# Fitting a nanobody to the helical face of Rpo11

How does a binder grip a surface where greasy side chains lie among acids and bases? It must cover the nonpolar patches while giving nearby charges either a partner or access to water. That is the problem posed by this site on Rpo11, a subunit of the DNA-directed RNA polymerase of a Thermoprotei archaeon. All structures and binding effects here are computed, so they are informed estimates and not measurements.

Target sequence: MVFEEVEVKVLERTPRTLELEIKGEGHTLCNLLVDFLNRHPDVEYASYTIEHPLIGVPRLFIKTKTQDPLKILFETLDELEEILSKLQEKAEEELAETA

Starting nanobody: QVQLQESGGGLVQAGGSLRLSCAASGNTDGILRTGWYRQAPGKEREFVAGIYRRGNINYADSVKGRFTISRDNAKNTVYLQMNSLKPEDTAVYYCAVLYLDLDRSPLPDYYWGQGTQVTVSS

The two are predicted to dock like this:
């Protein structure tokens, strides 16, 4: 079994902007993360892109209105974890009812 | 569905205090995060303070040390204690929740209250 490492490199950080390279992460999780970030009331916009289609490393960009974008990123990741936990709980309940 | 009702706004002199309440009713189990935002005339709505389901708390720099967010889970109510108020704190204050209803969607969305006016006179 081959493990894929997730590596994060900060490309730029200002009080209101954050740009990261995220090696080893797939489009599905990054797209979900960007969707949650763009729903955040203090996020001006967030995007996810890959510069080179064959060898490119995903880049995540966040611009915020007032808060530290890294703080908002951690908040969003924490909320994503909680959502997944609630989904697992619901699935376990449905399986138990059909047993 | 969750419903939000803000209260506690009003007119106060500079240096005074107010306590805002955001009471949640209906299916409150889906609340992941509650926050206070404010909007002054002619300005964009801005973040003031937030509290996560797990208890983490954040403040805007402009209110740090003067405002305190807290939660009473038994009453499903989040409070914003505002001390040392300044004329620039004058705004409509909105409660917002990040809310997940898995019966409707696997994705959460933000729900907003109607707002409560806070006016700080000099």
């Amino acid at each position: 079994m081959v493990f894929e490492e997730v590596e994060v490199k900060v490309l730029e950080r200002t009080p209101r902007t954050l740009e990261l390279e995220i090696k080893g992460e797939g489009h599905t999780l990054c797209n979900l993360l960007v969707d949650f970030l763009n729903r955040h009331p203090d996020v001006e916009y967030a995007s996810y892109t890959i510069e080179h289609p064959l060898i490119g490393v995903p880049r995540l960009f966040i611009k915020t209105k007032t808060q530290d974008p890294l703080k908002i990123l951690f908040e969003t990741l924490d909320e994503l974890e909680e959502i997944l936990s609630k989904l697992q709980e619901k699935a376990e309940e449905e399986l138990a009812e059909t047993a | 569905q969750v419903q939000l009702q803000e209260s506690g706004g009003g007119l106060v002199q500079a240096g005074g205090s107010l306590r805002l309440s955001c009471a949640a009713s209906g299916n409150t189990d889906g609340i992941l995060r509650t926050g206070w935002y404010r909007q002054a005339p002619g300005k964009e709505r801005e973040f003031v303070a937030g509290i996560y389901r797990r208890g983490n708390i954040n403040y805007a720099d402009s209110v740090k040390g003067r405002f305190t967010i807290s939660r009473d889970n038994a009453k499903n109510t989040v409070y914003l204690q505002m001390n040392s108020l300044k004329p620039e704190d004058t705004a409509v204050y909105y409660c917002a929740v990040l809310y997940l209803d898995l019966d409707r969607s696997p994705l959460p969305d933000y729900y907003w209250g109607q707002g409560t006016q806070v006016t700080v006179s000099s």

Numbering runs sequentially along each chain, without an antibody scheme. The nanobody's binding loops, CDR1, CDR2 and CDR3, meet the target's helices, while framework residues Tyr37, Phe47 and Trp112 rest on its loops. Each step makes replacements in the running best, initially the starting nanobody.

## Step 1: Leu107→Val and Pro108→Lys

Both CDR3 residues lie against the target's Phe36. Pro108 also meets the target's Ile83, and its backbone hydrogen-bonds to Arg39. Does this variant show enhanced affinity over the running best?

Prediction: No, diminished. No reliable binding arrangement emerges. Shortening leucine and exchanging a rigid ring for a flexible cation may spoil the nonpolar fit, though their effects cannot be separated.

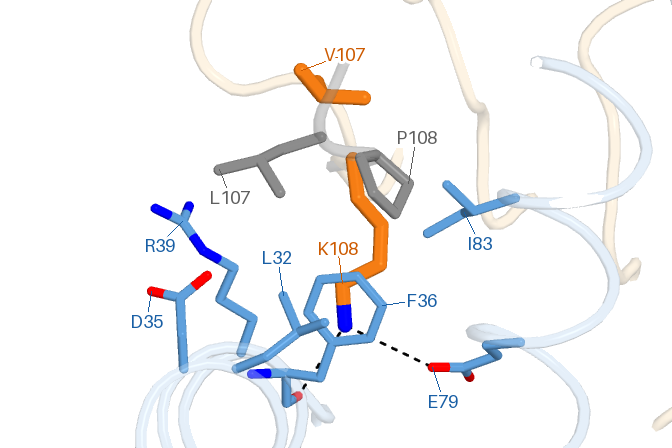
Pro108→Lys and Leu107→Val near the target's Phe36, Arg39 and Ile83, with old side chains gray, new ones orange and target residues blue. Only one of the repeated predictions is pictured each time, with dashes for its possible hydrogen bonds; the description keeps to bonds found in a majority of the models.

## Step 2: Arg54→Tyr and Leu100→Gln

Arg54 in CDR2 forms a salt bridge with the target's Glu81, and Leu100 in CDR3 rests on its Ile83 and Lys86. Do these replacements reduce the binder's hold?

Prediction: Yes, the hold is reduced, and the binder's placement becomes uncertain. Polar glutamine may cover isoleucine poorly, but the tyrosine could also contribute.

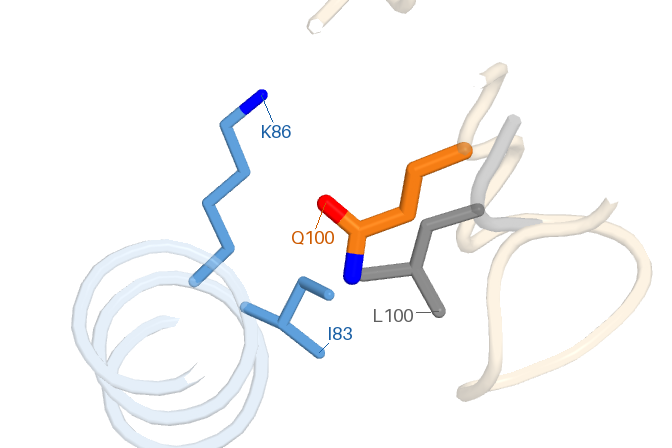
Leu100→Gln beside the target's Ile83 and Lys86.

## Step 3: Leu102→Glu, Leu107→Asn and Tyr110→Leu

In CDR3, Leu102 touches the target's Lys86, Leu87 and Lys90, Leu107 its Phe36, and Tyr110 its Arg39, His40 and Pro41. Is binding compromised?

Prediction: Yes, it is, and the complex cannot be modelled with confidence. Glutamate might seem suited to lysines, but their long hydrocarbon stems also make a nonpolar surface. Turning both leucines polar plausibly sacrifices too much burial.

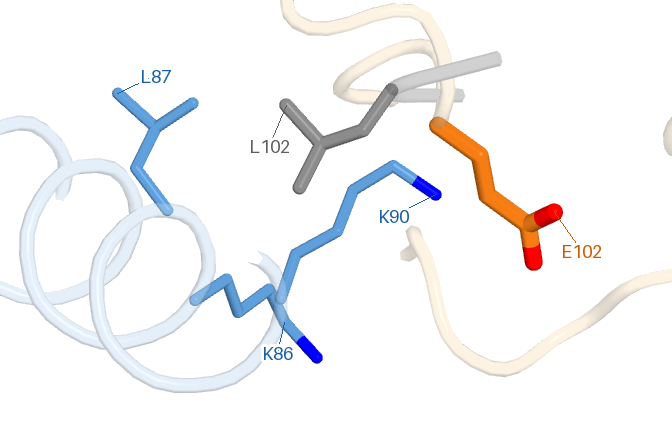
Leu102→Glu by the target's Lys86, Leu87 and Lys90, with the variant laid onto the earlier design's pose.

## Step 4: Tyr52→Arg and Tyr110→Asp

Tyr52 in CDR2 lies across the target's Glu75 and Glu79, hydrogen-bonding to the former. Tyr110 covers the target's Arg39, His40 and Pro41. Does the variant bind less or more avidly?

Prediction: About equally avidly, so the running best stays. Arg52 forms salt bridges with both glutamates, while Asp110 finds no lasting partner. The binder's Arg33 loses its hydrogen bond to the target's His40, and Asn58 lets go of the target's Lys71. Gains and losses may cancel.

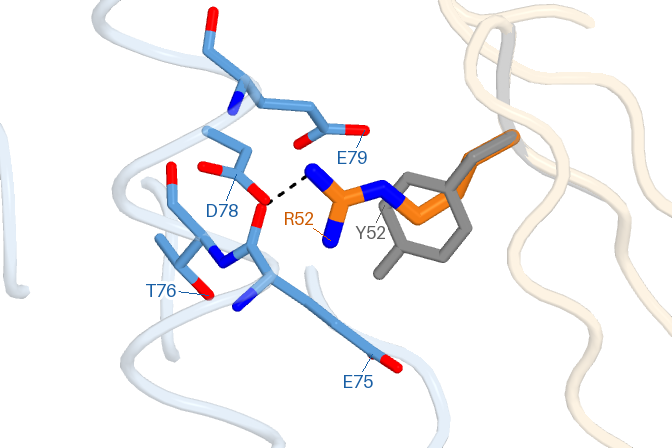
Tyr52→Arg near the target's Glu75 and Glu79, with the old binder laid onto the new pose.

## Step 5: Asp29→Gly, Leu100→Asp and Tyr110→Thr

The backbone of Asp29 in CDR1 hydrogen-bonds to the target's Lys86. Leu100 meets that lysine and Ile83, and Tyr110 covers the target's Arg39 to Pro41. Is affinity enhanced?

Prediction: No, diminished, with no dependable model of the complex. A charge against the target's Ile83 is a likely liability, although a looser CDR1 or a smaller residue 110 could matter too.

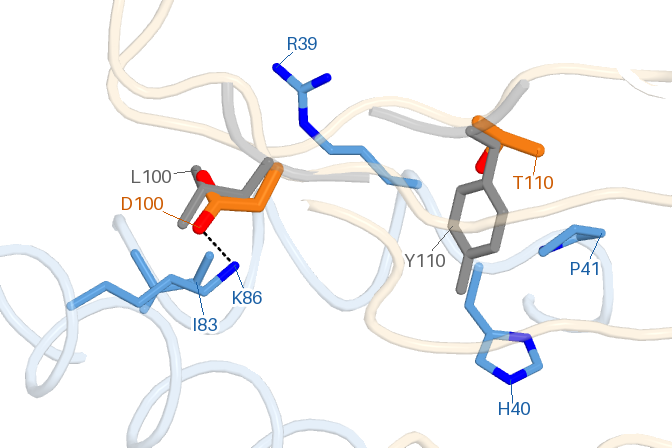
Leu100→Asp and Tyr110→Thr with the target's Arg39, His40, Pro41, Ile83 and Lys86.

## Step 6: Leu102→Ile and Asp109→Phe

Leu102 sits against the target's Lys86, Leu87 and Lys90, while Asp109, also in CDR3, only grazes its Arg39. Does the hold weaken?

Prediction: Yes, it weakens, and the binder has no clear position. Isoleucine branches closer to the backbone and may fit differently, while phenylalanine removes an acid near arginine. Either could be responsible.

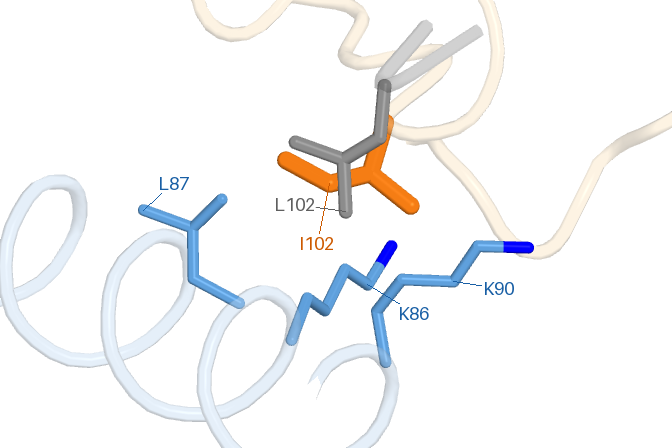
Leu102→Ile beside the target's Lys86, Leu87 and Lys90.

## Step 7: Leu100→Trp and Asp103→Glu

Leu100 contacts the target's Ile83 and Lys86, and Asp103 in CDR3 forms a salt bridge with its Lys90. Do these replacements compromise binding?

Prediction: No, binding is essentially intact, and the running best stays. Trp100 keeps leucine's partners and adds a backbone hydrogen bond to the target's Lys86, but Glu103 loses the salt bridge. Position 100 apparently has room for a large nonpolar ring.

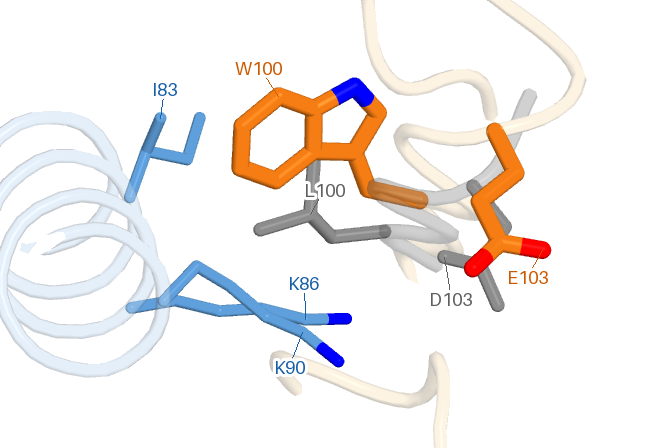
Leu100→Trp and Asp103→Glu near the target's Ile83, Lys86 and Lys90.

## Step 8: Leu98→Met and Pro108→Ile

Leu98 in CDR3 leans on the target's Glu79, and Pro108 meets its Phe36, Ile83 and Arg39. Is the variant's binding less or more avid?

Prediction: Less avid, with no trustworthy arrangement. Both newcomers are hydrophobic, so greasiness alone seems insufficient. Proline may be shaping the loop, although methionine's role is untested separately.

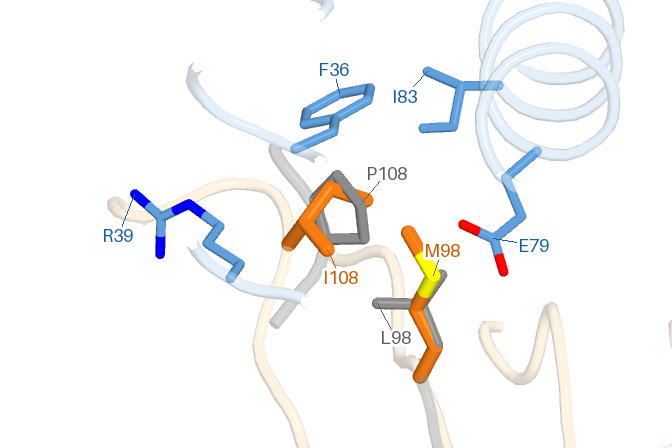
Pro108→Ile and Leu98→Met with the target's Phe36, Arg39, Glu79 and Ile83.

## Step 9: Arg54→Lys

Arg54 pairs with the target's Glu81. Does lysine give enhanced affinity?

Prediction: No, comparable, and arginine stays. Lys54 retains the salt bridge and also touches the target's Glu82, suggesting that the two cations are interchangeable here.

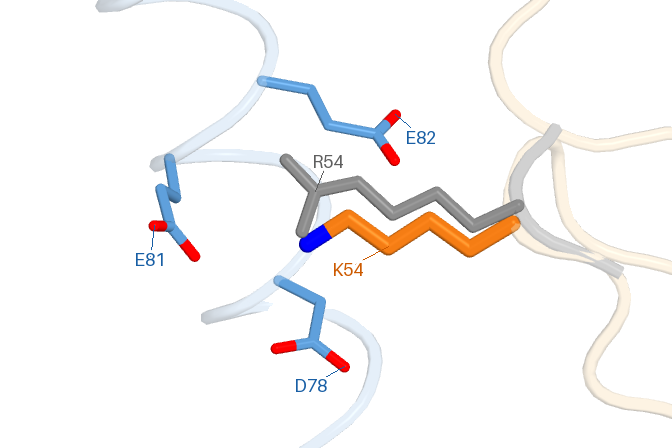
Arg54→Lys near the target's Asp78, Glu81 and Glu82.

## Step 10: Leu32→Asn and Tyr52→Ile

The binder's Leu32, in CDR1, nestles against the target's Glu82, Ile83 and Lys86. Tyr52 spans the target's Glu75 and Glu79. Do these replacements loosen the hold?

Prediction: Yes, it loosens, leaving the binder's placement in doubt. Asparagine probably shields the target's Ile83 poorly, and isoleucine offers the glutamates no polar group.

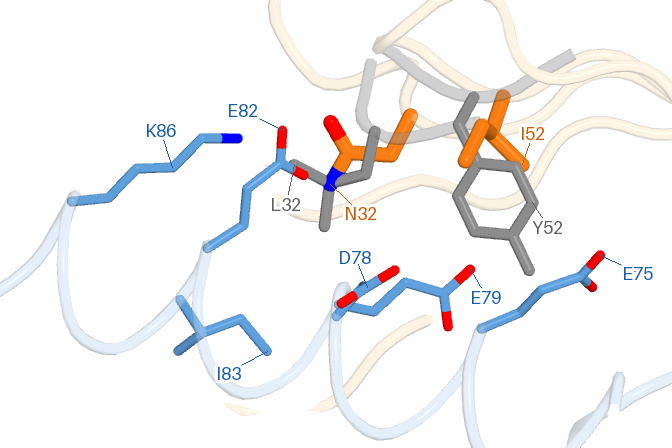
Leu32→Asn and Tyr52→Ile along the target's Glu75, Glu79, Glu82, Ile83 and Lys86.

## Step 11: Arg33→Lys

Arg33 in CDR1 forms salt bridges with the target's Glu75 and Glu79 and a hydrogen bond to its His40. Does lysine compromise binding?

Prediction: No, it strengthens it, and this variant becomes the running best. Lys33 keeps the salt bridges but leaves the histidine. In CDR2, Arg53 gains a salt bridge with the target's Glu89, and Tyr52 shifts its hydrogen bond to the backbone of the target's Glu75. The slimmer side chain may let neighbours settle more favorably.

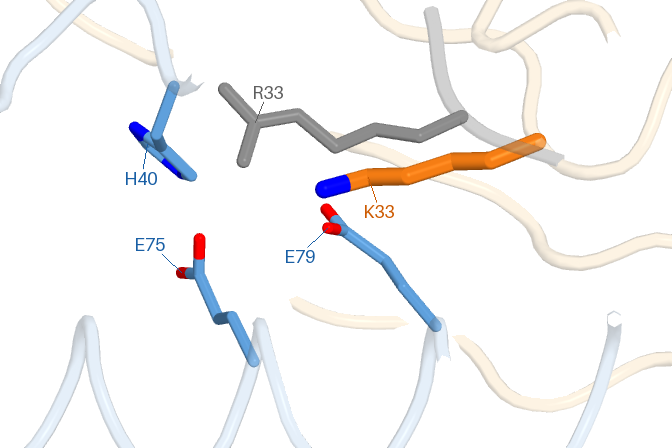
Arg33→Lys with the target's His40, Glu75 and Glu79.

## Step 12: Arg54→Glu

Arg54 now pairs with the target's Glu81 and Glu82 and touches its Ser85. Does the glutamate variant bind less or more avidly?

Prediction: Less avidly. Glu54 makes no persistent contact, and the binder's Arg53 loses its bridge to the target's Glu89. Repulsion from the neighbouring acids is the likely cause.

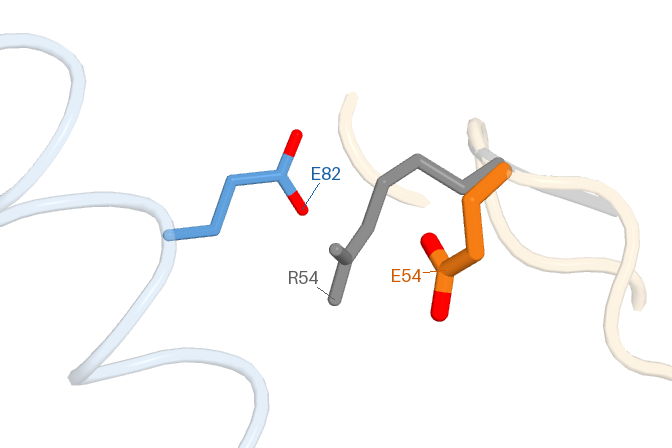
Arg54→Glu near the target's Glu82, with the old binder laid onto the new pose.

## Step 13: Tyr52→Ser and Leu98→Phe

Tyr52 now lies along the target's Asp78, Glu79 and Glu82 and bonds to the backbone of its Glu75. Leu98 touches the target's Glu79. Is affinity enhanced?

Prediction: Yes, enhanced, and both replacements are carried forward. Phe98 reaches the target's Phe36 as well as Glu79. Ser52 makes no lasting contact and Arg53 loses its salt bridges, but Lys33 fits against the target's Glu75 and Glu79 and bonds to His40. Aromatic contact and extra room may both help, though neither is isolated.

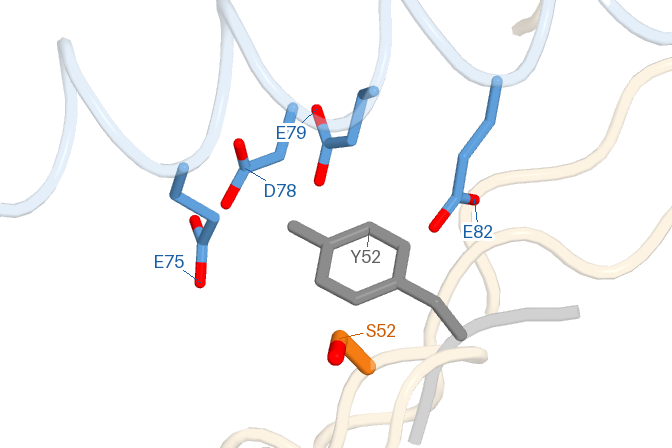
Tyr52→Ser beside the target's Glu75, Asp78, Glu79 and Glu82.

## Step 14: Lys33→His, Arg54→Val and Asn58→Asp

Lys33 engages the target's His40, Glu75 and Glu79, and Arg54 pairs with its Glu81 and Glu82. Asn58 in CDR2 merely brushes the target's Gln67, Lys71 and Glu75. Is the hold reduced?

Prediction: No, it becomes firmer, and all three replacements join the running best. His33 lies against the target's Glu75 and Glu79, hydrogen-bonding to the latter, and Asp58 forms a salt bridge with the target's Lys71. Val54 has no regular partner, while Arg53 regains the target's Glu82. The credit cannot be divided, but position 54 apparently can do without a positive charge.

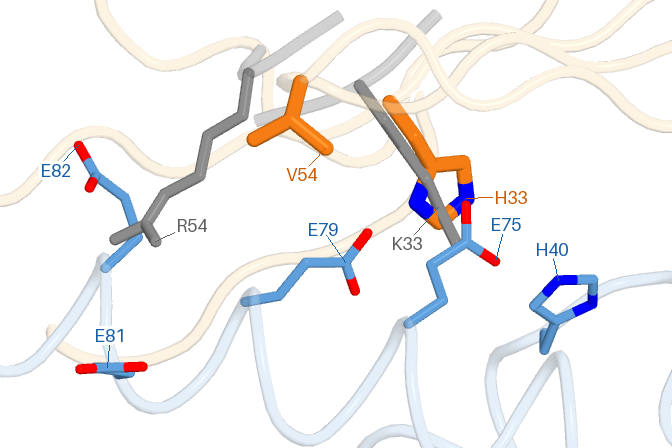
Lys33→His and Arg54→Val with the target's His40, Glu75, Glu79, Glu81 and Glu82.

## Step 15: Arg104→Lys

Arg104 in CDR3 has no consistent contact with the target. Does this replacement compromise binding?

Prediction: No, binding is about the same, and arginine stays. Lys104 is equally unengaged, which probably explains the indifference.

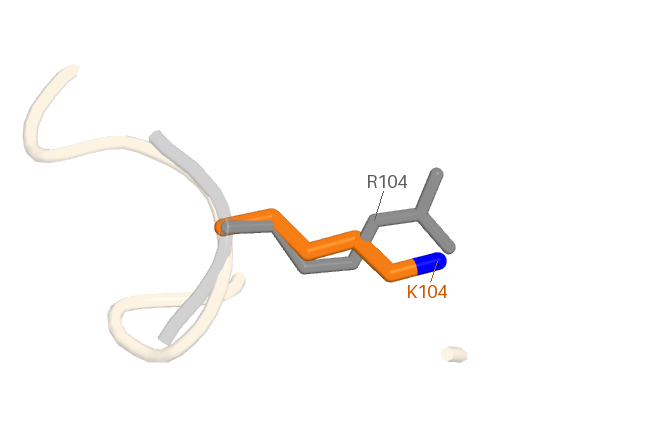
Arg104→Lys, with no target residue close enough to be drawn.

## Step 16: Leu32→Tyr and Leu107→Gln

The binder's Leu32 now touches the target's Glu79, Glu82 and Ile83, and Leu107 rests on its Phe36. Is binding less or more avid?

Prediction: Less avid. Tyr32 keeps the same neighbours, while Gln107 leaves the target's Phe36 and hydrogen-bonds to Arg39, as does the backbone of the binder's Pro108. These exposed bonds may not repay the lost nonpolar contact, though tyrosine's bulk could also cost something.

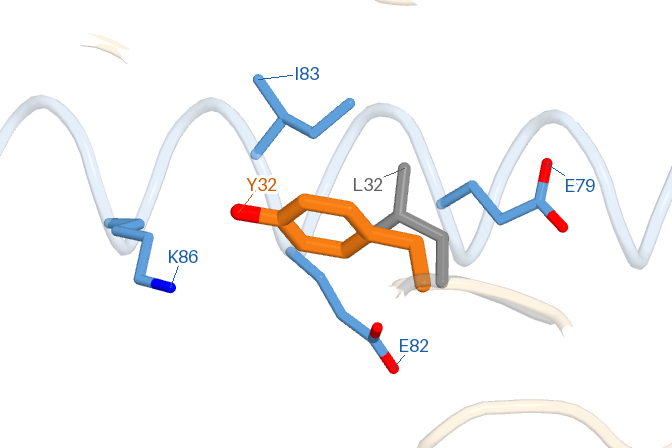
Leu32→Tyr against the target's Glu79, Glu82, Ile83 and Lys86.

## Step 17: Leu100→Val and Tyr110→Leu

Leu100 sits on the target's Ile83, and Tyr110 covers its Arg39, His40 and Pro41. Does this variant show enhanced affinity?

Prediction: No, greatly diminished. Val100 still meets Ile83, but Leu110 reaches only Pro41. The binder's Phe98 leaves the target's Phe36 for the surface tyrosine covered, and the binder's Tyr37 loses Pro41. Shrinking both side chains seems to disturb the surrounding fit. Tyrosine alone cannot be singled out, since step 4 tolerates its loss in another setting.

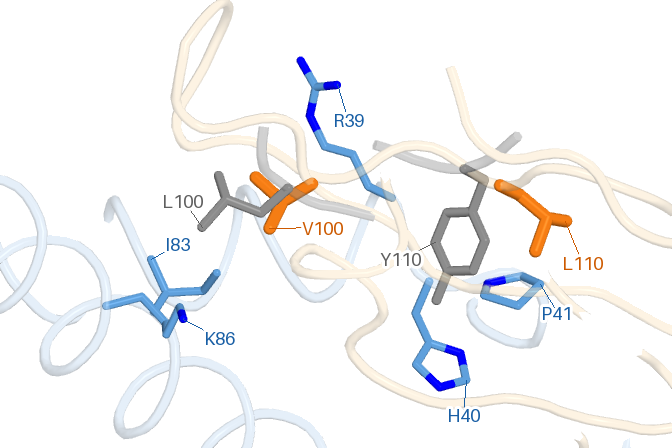
Tyr110→Leu and Leu100→Val with the target's Arg39, His40, Pro41, Ile83 and Lys86.

## What the target asks of a binder

The overall best comes from step 14 and carries Arg33→His, Tyr52→Ser, Arg54→Val, Asn58→Asp and Leu98→Phe. It is predicted to bind far better than the start, with moderate confidence in the modelled interface.

Final nanobody: QVQLQESGGGLVQAGGSLRLSCAASGNTDGILHTGWYRQAPGKEREFVAGISRVGNIDYADSVKGRFTISRDNAKNTVYLQMNSLKPEDTAVYYCAVFYLDLDRSPLPDYYWGQGTQVTVSS

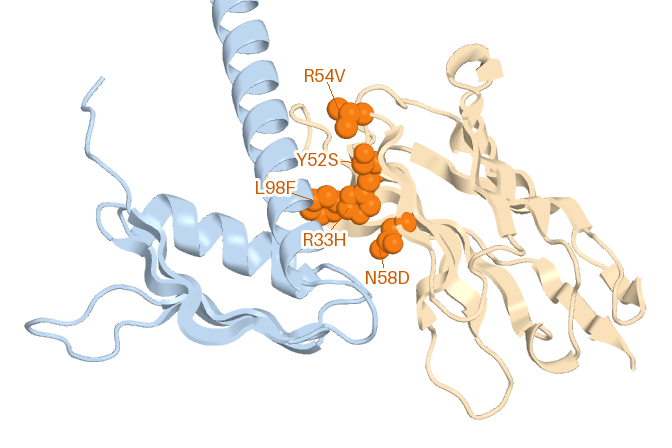
The whole final complex, with the target pale blue, the binder pale orange and side chains that differ from the start as orange spheres.

The predictions favor nonpolar cover for the target's Phe36, Ile83 and Leu87, supplied by binder Leu32, Phe98, Leu100, Leu102, Leu107 and Pro108. Binder Tyr110, with framework Tyr37 and Trp112, covers the target's Pro41 region.

Around this core, they favor a hydrogen-bond donor smaller than arginine at binder position 33, facing the target's Glu75 and Glu79, with a small residue acceptable at 52. Binder Arg53 pairs with the target's Glu82, and binder Asp58, Asp103 and Asp109 meet its Lys71, Lys90 and Arg39, respectively.

They disfavor an acid at binder position 54. With less certainty, because these replacements come in combinations, they also disfavor making the contacting leucines polar, replacing Pro108, or shrinking positions 100 and 110 together.